User: Which surface does this 66-residue minibinder cover on its target, a DUF5678 domain-containing protein from Candidatus Marsarchaeota group 2?

Target: MKKNILIRGVDVGVYRSAKAAASLRGITLGEAVNQALSEWVKRVEPLTLEREVEQNLEFIRSSWDDLIKYKGKIVVVAQQKLQGVFEHFEEARRVASRFRVAHTFLVDRKPMEKVIELGPEMEVR

Starting binder: GPTVRYRILFPNGDPDDYDGVEIFVFATLSDGEQRFAEKATIKTKEEYDAVIERAKRLLEELRRQQ

The predicted pose of the binder on its target:
Amino acid sequence: MKKNILIRGVDVGVYRSAKAAASLRGITLGEAVNQALSEWVKRVEPLTLEREVEQNLEFIRSSWDDLIKYKGKIVVVAQQKLQGVFEHFEEARRVASRFRVAHTFLVDRKPMEKVIELGPEMEVR
Amino acid sequence: GPTVRYRILFPNGDPDDYDGVEIFVFATLSDGEQRFAEKATIKTKEEYDAVIERAKRLLEELRRQQ
């Protein structure tokens, strides 16, 4: 199923190049745009928020031997990587605010995780 | 029915030390769709208990909406 859409703000040089390339390949501009959008969607596959938290915590856990080298400093972890090392929480919080999910903490002991769920044991009684 | 799950990071590795604890609260609807409900950074057990109480209220509200 195909749909007519209007897209504003496309760079004219990119548009002209895409149109020319599509013509050389014997496809319509619409077909080229569909292909490009499909590839972009694949690259940006969404993570659930909980999965993102789990992946960040796994990064912290698996990288602890590297992270402990910053003992006494504050770190920000987001997108499964160390985003920065800081002396003060305010600097760290500013960087952390750029990310949907971020973990900011003073490096001292290996962090511990606890998971609690409400509602899964509701019984019909 | 719906559930509310929370993941708690104790940054000092001690479950009795609430200073700097991060709590992420997630709701899962009856159809399996997940929503992010809350993030909290706390310092005390009282703040921890308050987050738990809010999660219970969230579960009650989700049950009412269904």

Model: It covers an exposed strand edge and the neighboring helix. The binder's first strand pairs with the target backbone from M112 to L118, while its sheet lies against target helix residues L49, E50, V53, E54 and L57 and reaches target H103. All structures and binding outcomes here are computed, not measured.

User: With the starting binder as the current lead, should a design with R5S, F24L and L59D bind better or worse?

Model: It is predicted to bind far worse. In the lead, binder R5 forms salt bridges with target E50 and E117, F24 rests on target V53 and H103, and L59 meets target L118. The variant has no reliable pose, and the effects of its substitutions cannot be separated.

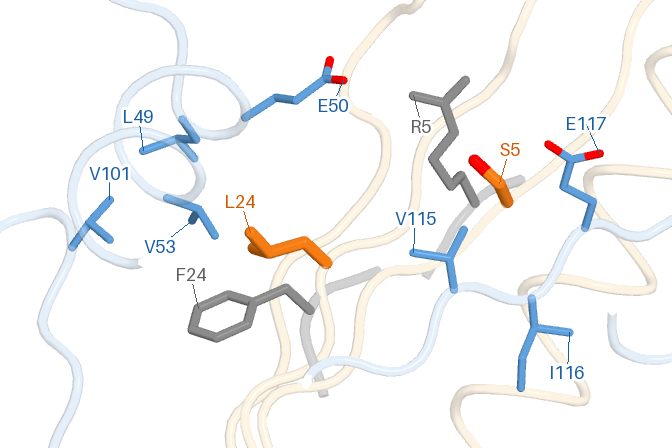
R5S and F24L near target E50, V53 and E117, with old side chains gray, new ones orange and target residues blue. Each close-up shows one of several predicted models, with close polar atoms joined by dashes; the description keeps to bonds found in a majority of the models.

User: Are P2N, N12D and E22I likely to make the binder stickier?

Model: No, far less sticky in the prediction. Binder loop residues P2 and N12 only graze the target, whereas E22, on the second strand, hydrogen-bonds to target H103 and the T104 backbone. An isoleucine side chain cannot do that, but with no dependable pose the cause stays open.

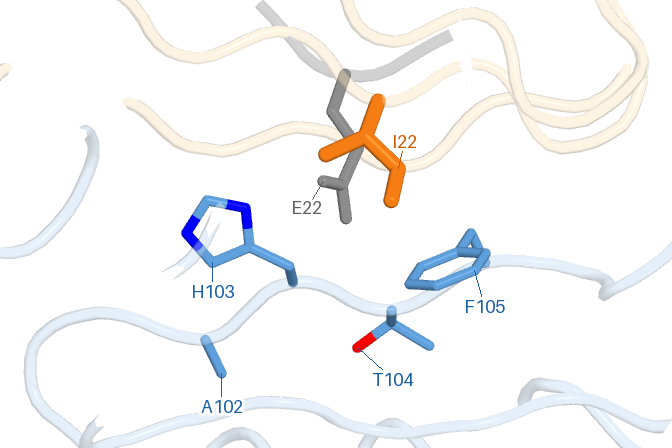
E22I beside target H103 and T104.

User: Imagine a design that differs only by K39F. How would its affinity compare?

Model: Predicted affinity is comparable, so the lead stays. Binder K39, on the third strand, hydrogen-bonds to the backbone of target A102. Phenylalanine makes no lasting contact, while binder T3 gains a hydrogen bond to target E117. The lysine's bond appears dispensable.

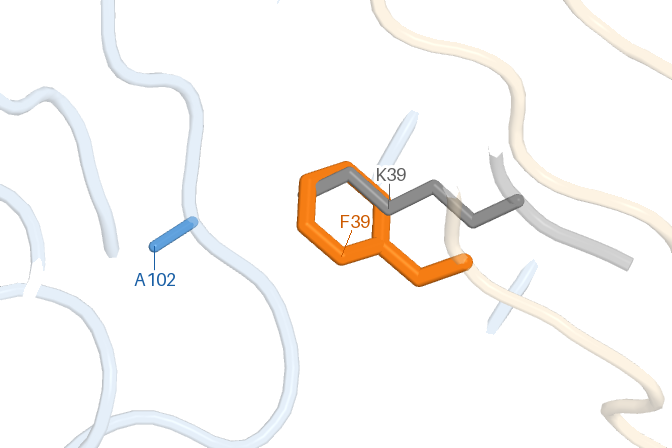
K39F near target A102.

User: Do R7S and R63Q improve binding?

Model: No, modelled binding is worse. Binder R7, on the first strand, forms salt bridges with target E50, E54 and E113 and lies against V115, while R63 on the binder helix hardly reaches the target. Losing the long side chain at 7 is the likelier cause, though no clear pose emerges to support that.

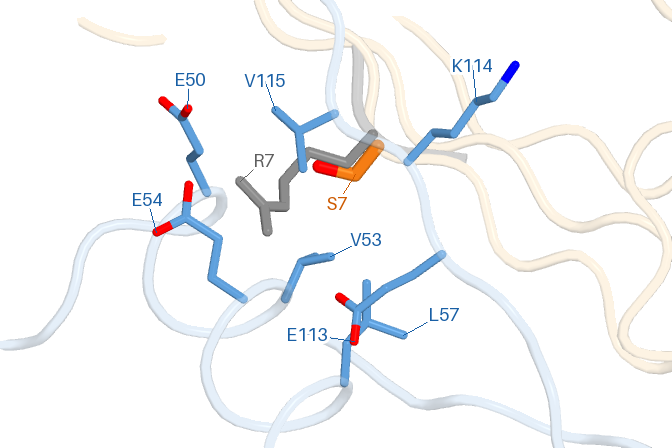
R7S among target E50, E54, E113 and V115.

User: How do R7Y and P15M change affinity?

Model: They raise predicted affinity greatly, and this design becomes the current lead. Binder Y7 trades the salt bridges for hydrogen bonds to target E50 and E54, and extends its packing to V53 and L57. In the binder loop, M15 keeps the contact with target M112 and adds K114. Binder R5 stops packing against target E50 but retains the salt bridge. Tyrosine plausibly suits this partly acidic, partly greasy patch, although either substitution could contribute.

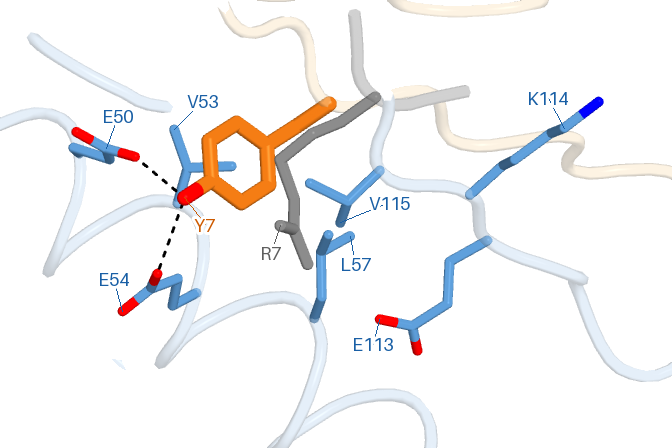
R7Y among target E50, V53, E54 and L57.

User: Does K39F undermine or build on what this lead does well?

Model: It builds on it, with better predicted binding, and is carried forward. The hydrogen bond to target A102 again disappears and binder F39 finds no stable partner, so the contacts do not explain the gain. A substitution that is neutral in one background can help in another.

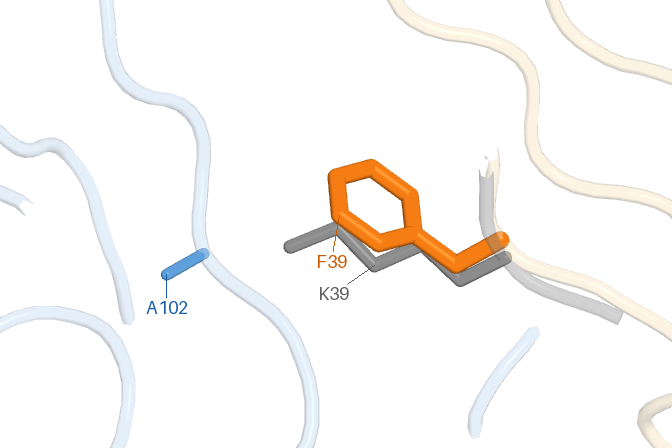
K39F beside target A102.

User: Should I8V bind worse than the current lead?

Model: No, it is expected to bind about the same, and I8 stays. Valine loses the packing against target K114 but keeps the backbone hydrogen bond to it, suggesting that strand pairing matters more here.

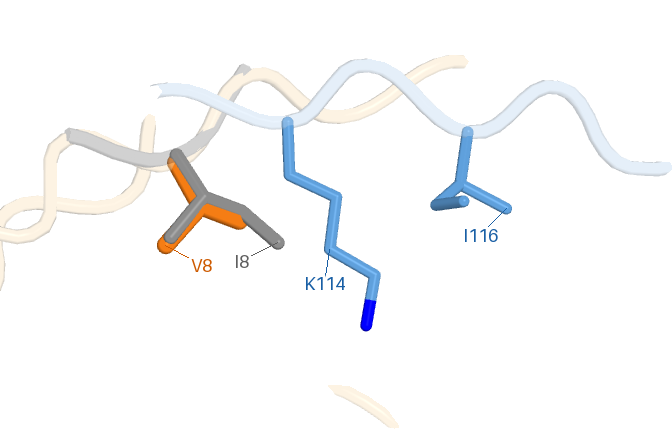
I8V beside target K114 and I116.

User: Are E22D, F24W and L59E likely to make the binder stickier?

Model: No, it is predicted to be less sticky. Binder D22 leaves target H103 and T104 for a salt bridge with R93, W24 exchanges target H103 for L49, and E59 still touches target L118 and G119. Binder L9 shifts from target L57 and P111 to H103, binder P11 gains target F89 and L106, and binder R5 loses target V115. This rearrangement may cost more than its new contacts repay.

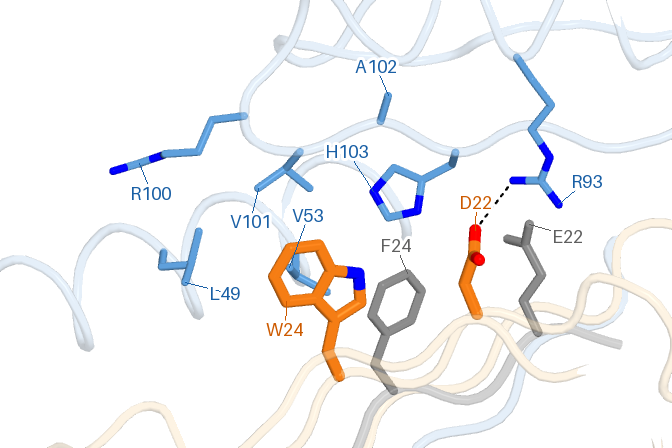
F24W and E22D near target L49, V53, R93 and H103.

User: Imagine changing only R5E. How would affinity compare?

Model: Computed affinity is far lower. Binder R5 bridges target E50 and E117 and rests on V115. The variant cannot be placed with confidence, but a negative charge between those glutamates would probably be repelled.

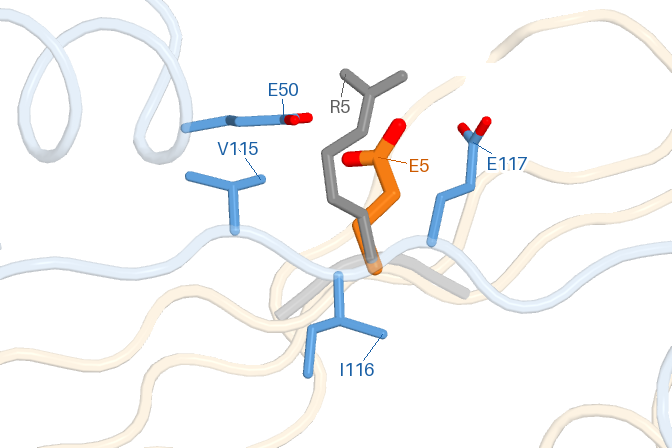
R5E, laid onto the earlier design's pose, near target E50 and E117.

User: Does N12D alone improve binding?

Model: No, it makes predicted binding far worse. Binder N12 just brushes target R109, whereas D12 forms a salt bridge with it, so the contacts leave the loss unexplained. N12D may also have hurt the earlier design containing E22I.

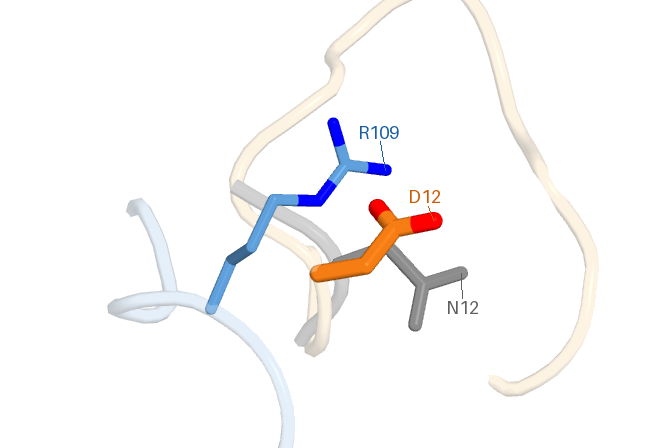
N12D beside target R109.

User: How do Y6W and F39Y change affinity?

Model: They lower it sharply in the prediction. Binder W6 keeps the backbone bond to target I116 and the packing on I116 and L118, while position 39 still has no persistent contact. Binder I8 and K56 even gain packing on target I116 and L118, respectively. Nothing in these contacts accounts for the drop.

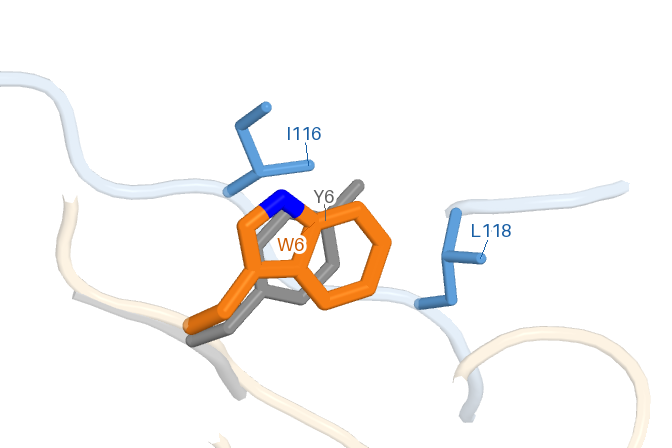
Y6W against target I116 and L118.

User: Does R5Y undermine the current lead or build on it?

Model: It undermines it, with far weaker predicted binding and no settled pose. Tyrosine cannot replace the salt bridges to target E50 and E117. Since a neutral ring fares poorly, as glutamate does, binder position 5 probably needs its positive charge.

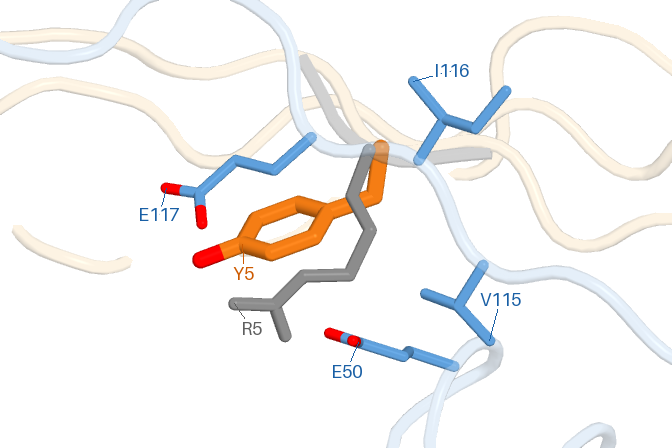
R5Y near target E50, V115 and E117.

User: Should D14E with K56F bind better or worse?

Model: Worse, according to the prediction. Binder D14 in the loop and K56 in the helix only skim the target. E14 now packs and forms a salt bridge with target R109, F56 rests on target L118, and binder Q34 reaches target L47. Why the design loses despite these additions is unclear.

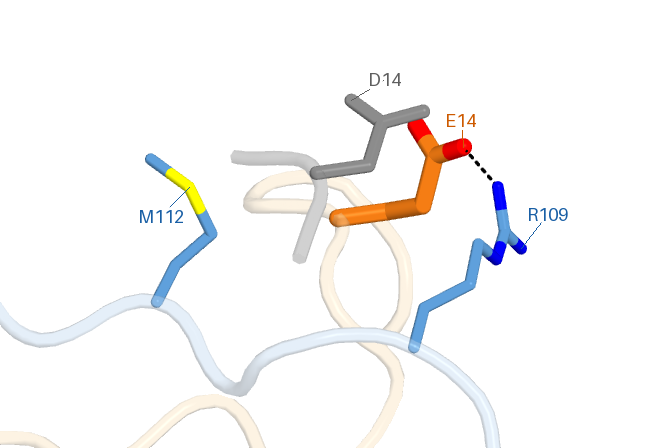
D14E near target R109 and M112.

User: Are Y6L, E22L and R63S likely to make the binder stickier?

Model: Yes, it is predicted to be stickier, and this becomes the current lead. Binder L6 preserves the tyrosine's contacts with target I116 and L118. L22 stays on target H103 but gives up the hydrogen bond to T104, and S63 loses a glancing contact with target G119 and P120. Binder I8 adds packing on target I116, and N12 gains a backbone hydrogen bond to target R109. The leucines may let the sheet settle more snugly, but no single substitution can take the credit.

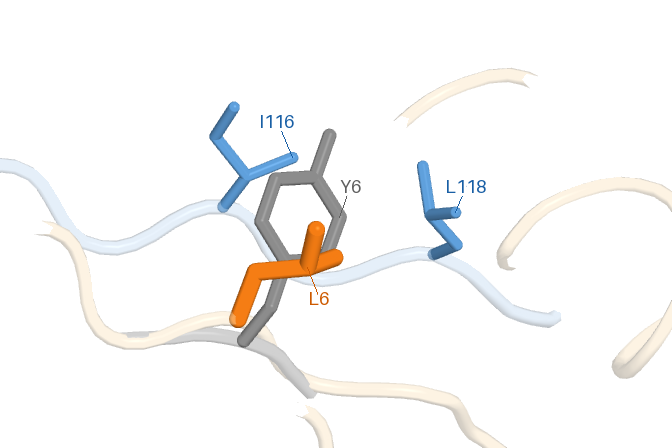
Y6L against target I116 and L118.

User: Imagine this lead with L6Y, P11V and Q34H. How would its affinity compare?

Model: Predicted affinity is far lower, with no trustworthy pose. In the lead, binder L6 sits on target I116 and L118, P11 touches target F105, and Q34 hydrogen-bonds to target E50. Earlier leads accommodate Y6, which casts some suspicion on the other substitutions.

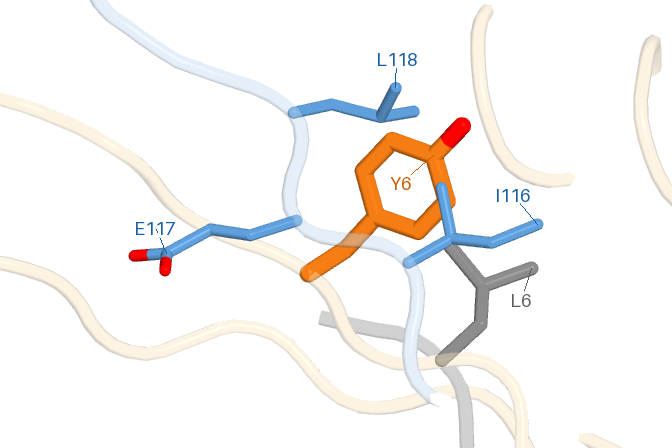
L6Y, laid onto the earlier design's pose, near target I116 and L118.

User: Does V4L improve binding?

Model: No, it is computed to be roughly neutral, and V4 stays. Leucine keeps the backbone bond to target L118 and adds packing against it, apparently to little effect at this end of the binder strand.

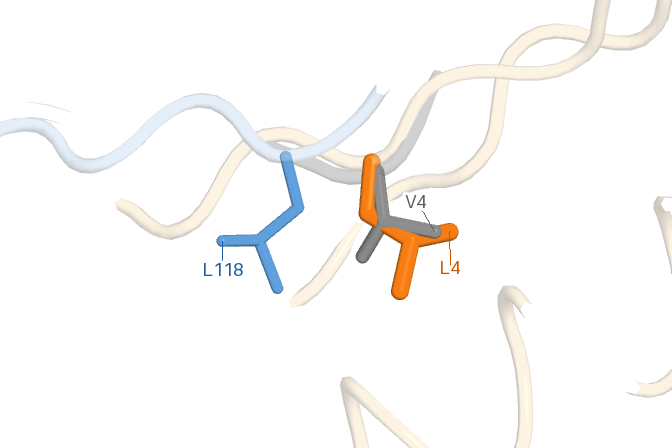
V4L beside target L118.

User: How does L6N change affinity?

Model: It lowers expected affinity greatly and leaves the pose uncertain. Binder L6 covers the hydrophobic side chains of target I116 and L118, and a polar amide is probably a poor partner for them.

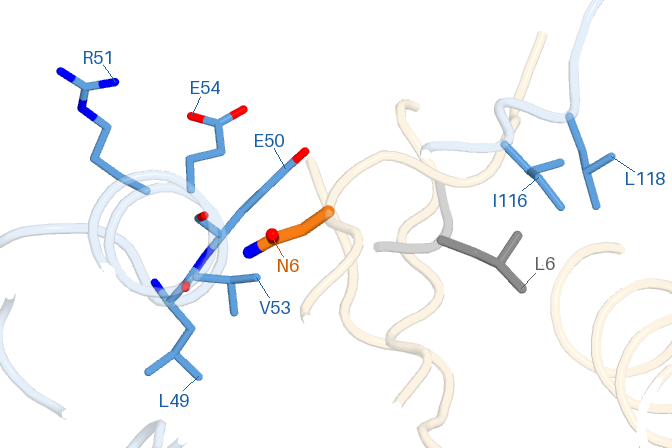
L6N, laid onto the earlier design's pose, with target E50, V53, I116 and L118.

User: Does M15E undermine what the current lead does well?

Model: No, it keeps pace in the prediction, and M15 stays. Binder E15 still touches target M112 and replaces packing on K114 with a salt bridge, while binder N12 loses its backbone bond to target R109. These changes may offset one another.

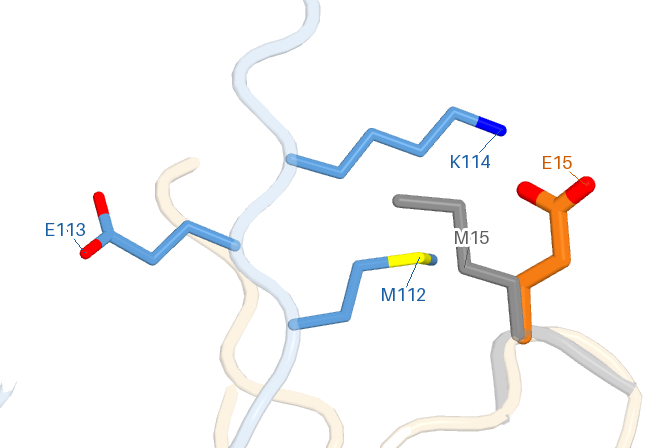
M15E beside target M112 and K114.

User: Should V4S, F10I and P11L bind better or worse than the current lead?

Model: That design is predicted to bind far worse. In the lead, binder V4 pairs with target L118, F10 pairs with target M112 and lies across M112 and K114, and P11 meets target F105. Removing the ring and the rigid proline could loosen the end of the strand, but there is no convincing pose and no substitution is isolated.

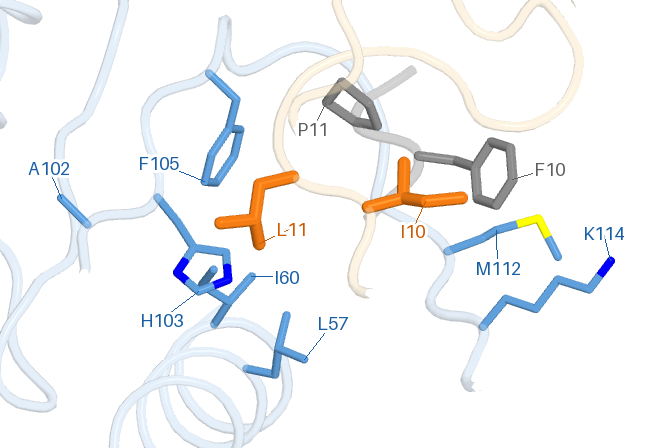
P11L and F10I, laid onto the earlier design's pose, near target F105, M112 and K114.

User: Which design is best overall, and what does this target want from a binder?

Model: The best carries Y6L, R7Y, P15M, E22L, K39F and R63S. It is predicted to bind far better than the start, with a confidently modelled interface.

Final binder: GPTVRLYILFPNGDMDDYDGVLIFVFATLSDGEQRFAEFATIKTKEEYDAVIERAKRLLEELSRQQ

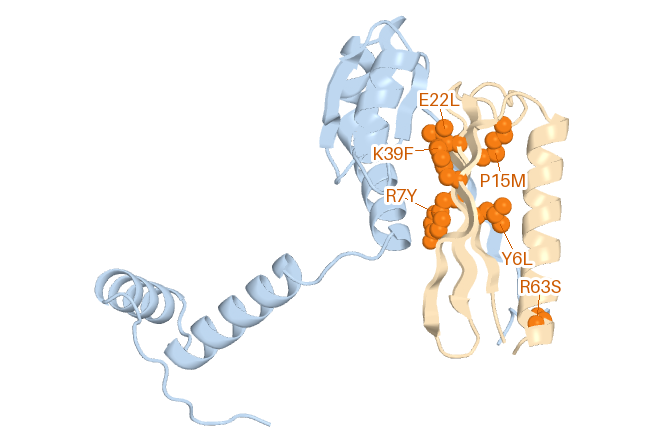
The final complex, with the target pale blue, the binder pale orange and side chains that differ from the start as orange spheres.

The predictions favor a binder strand whose positions 4, 6, 8 and 10 pair with the backbone of target L118, I116, K114 and M112. Along it, they favor arginine at 5 between target E50 and E117, a hydrophobic residue such as leucine at 6, and tyrosine at 7 against the target helix, although L6 and Y7 each arrive with other substitutions.

Around that strand, the favored design has nonpolar packing: binder L9 and P11 on target F105, F10 on target M112, L22 and F24 on target H103, F26 and F36 on target L49, and L59 on target L118. Binder position 4 tolerates leucine, 8 valine and 15 glutamate, while F39 helps once Y7 and M15 are present.

The predictions argue against removing the binder's positive charge at 5, placing a small polar residue at 6 or introducing aspartate at 12. They also discourage judging a design by added contacts alone, since both designs that gain a salt bridge to target R109 are predicted to bind more weakly.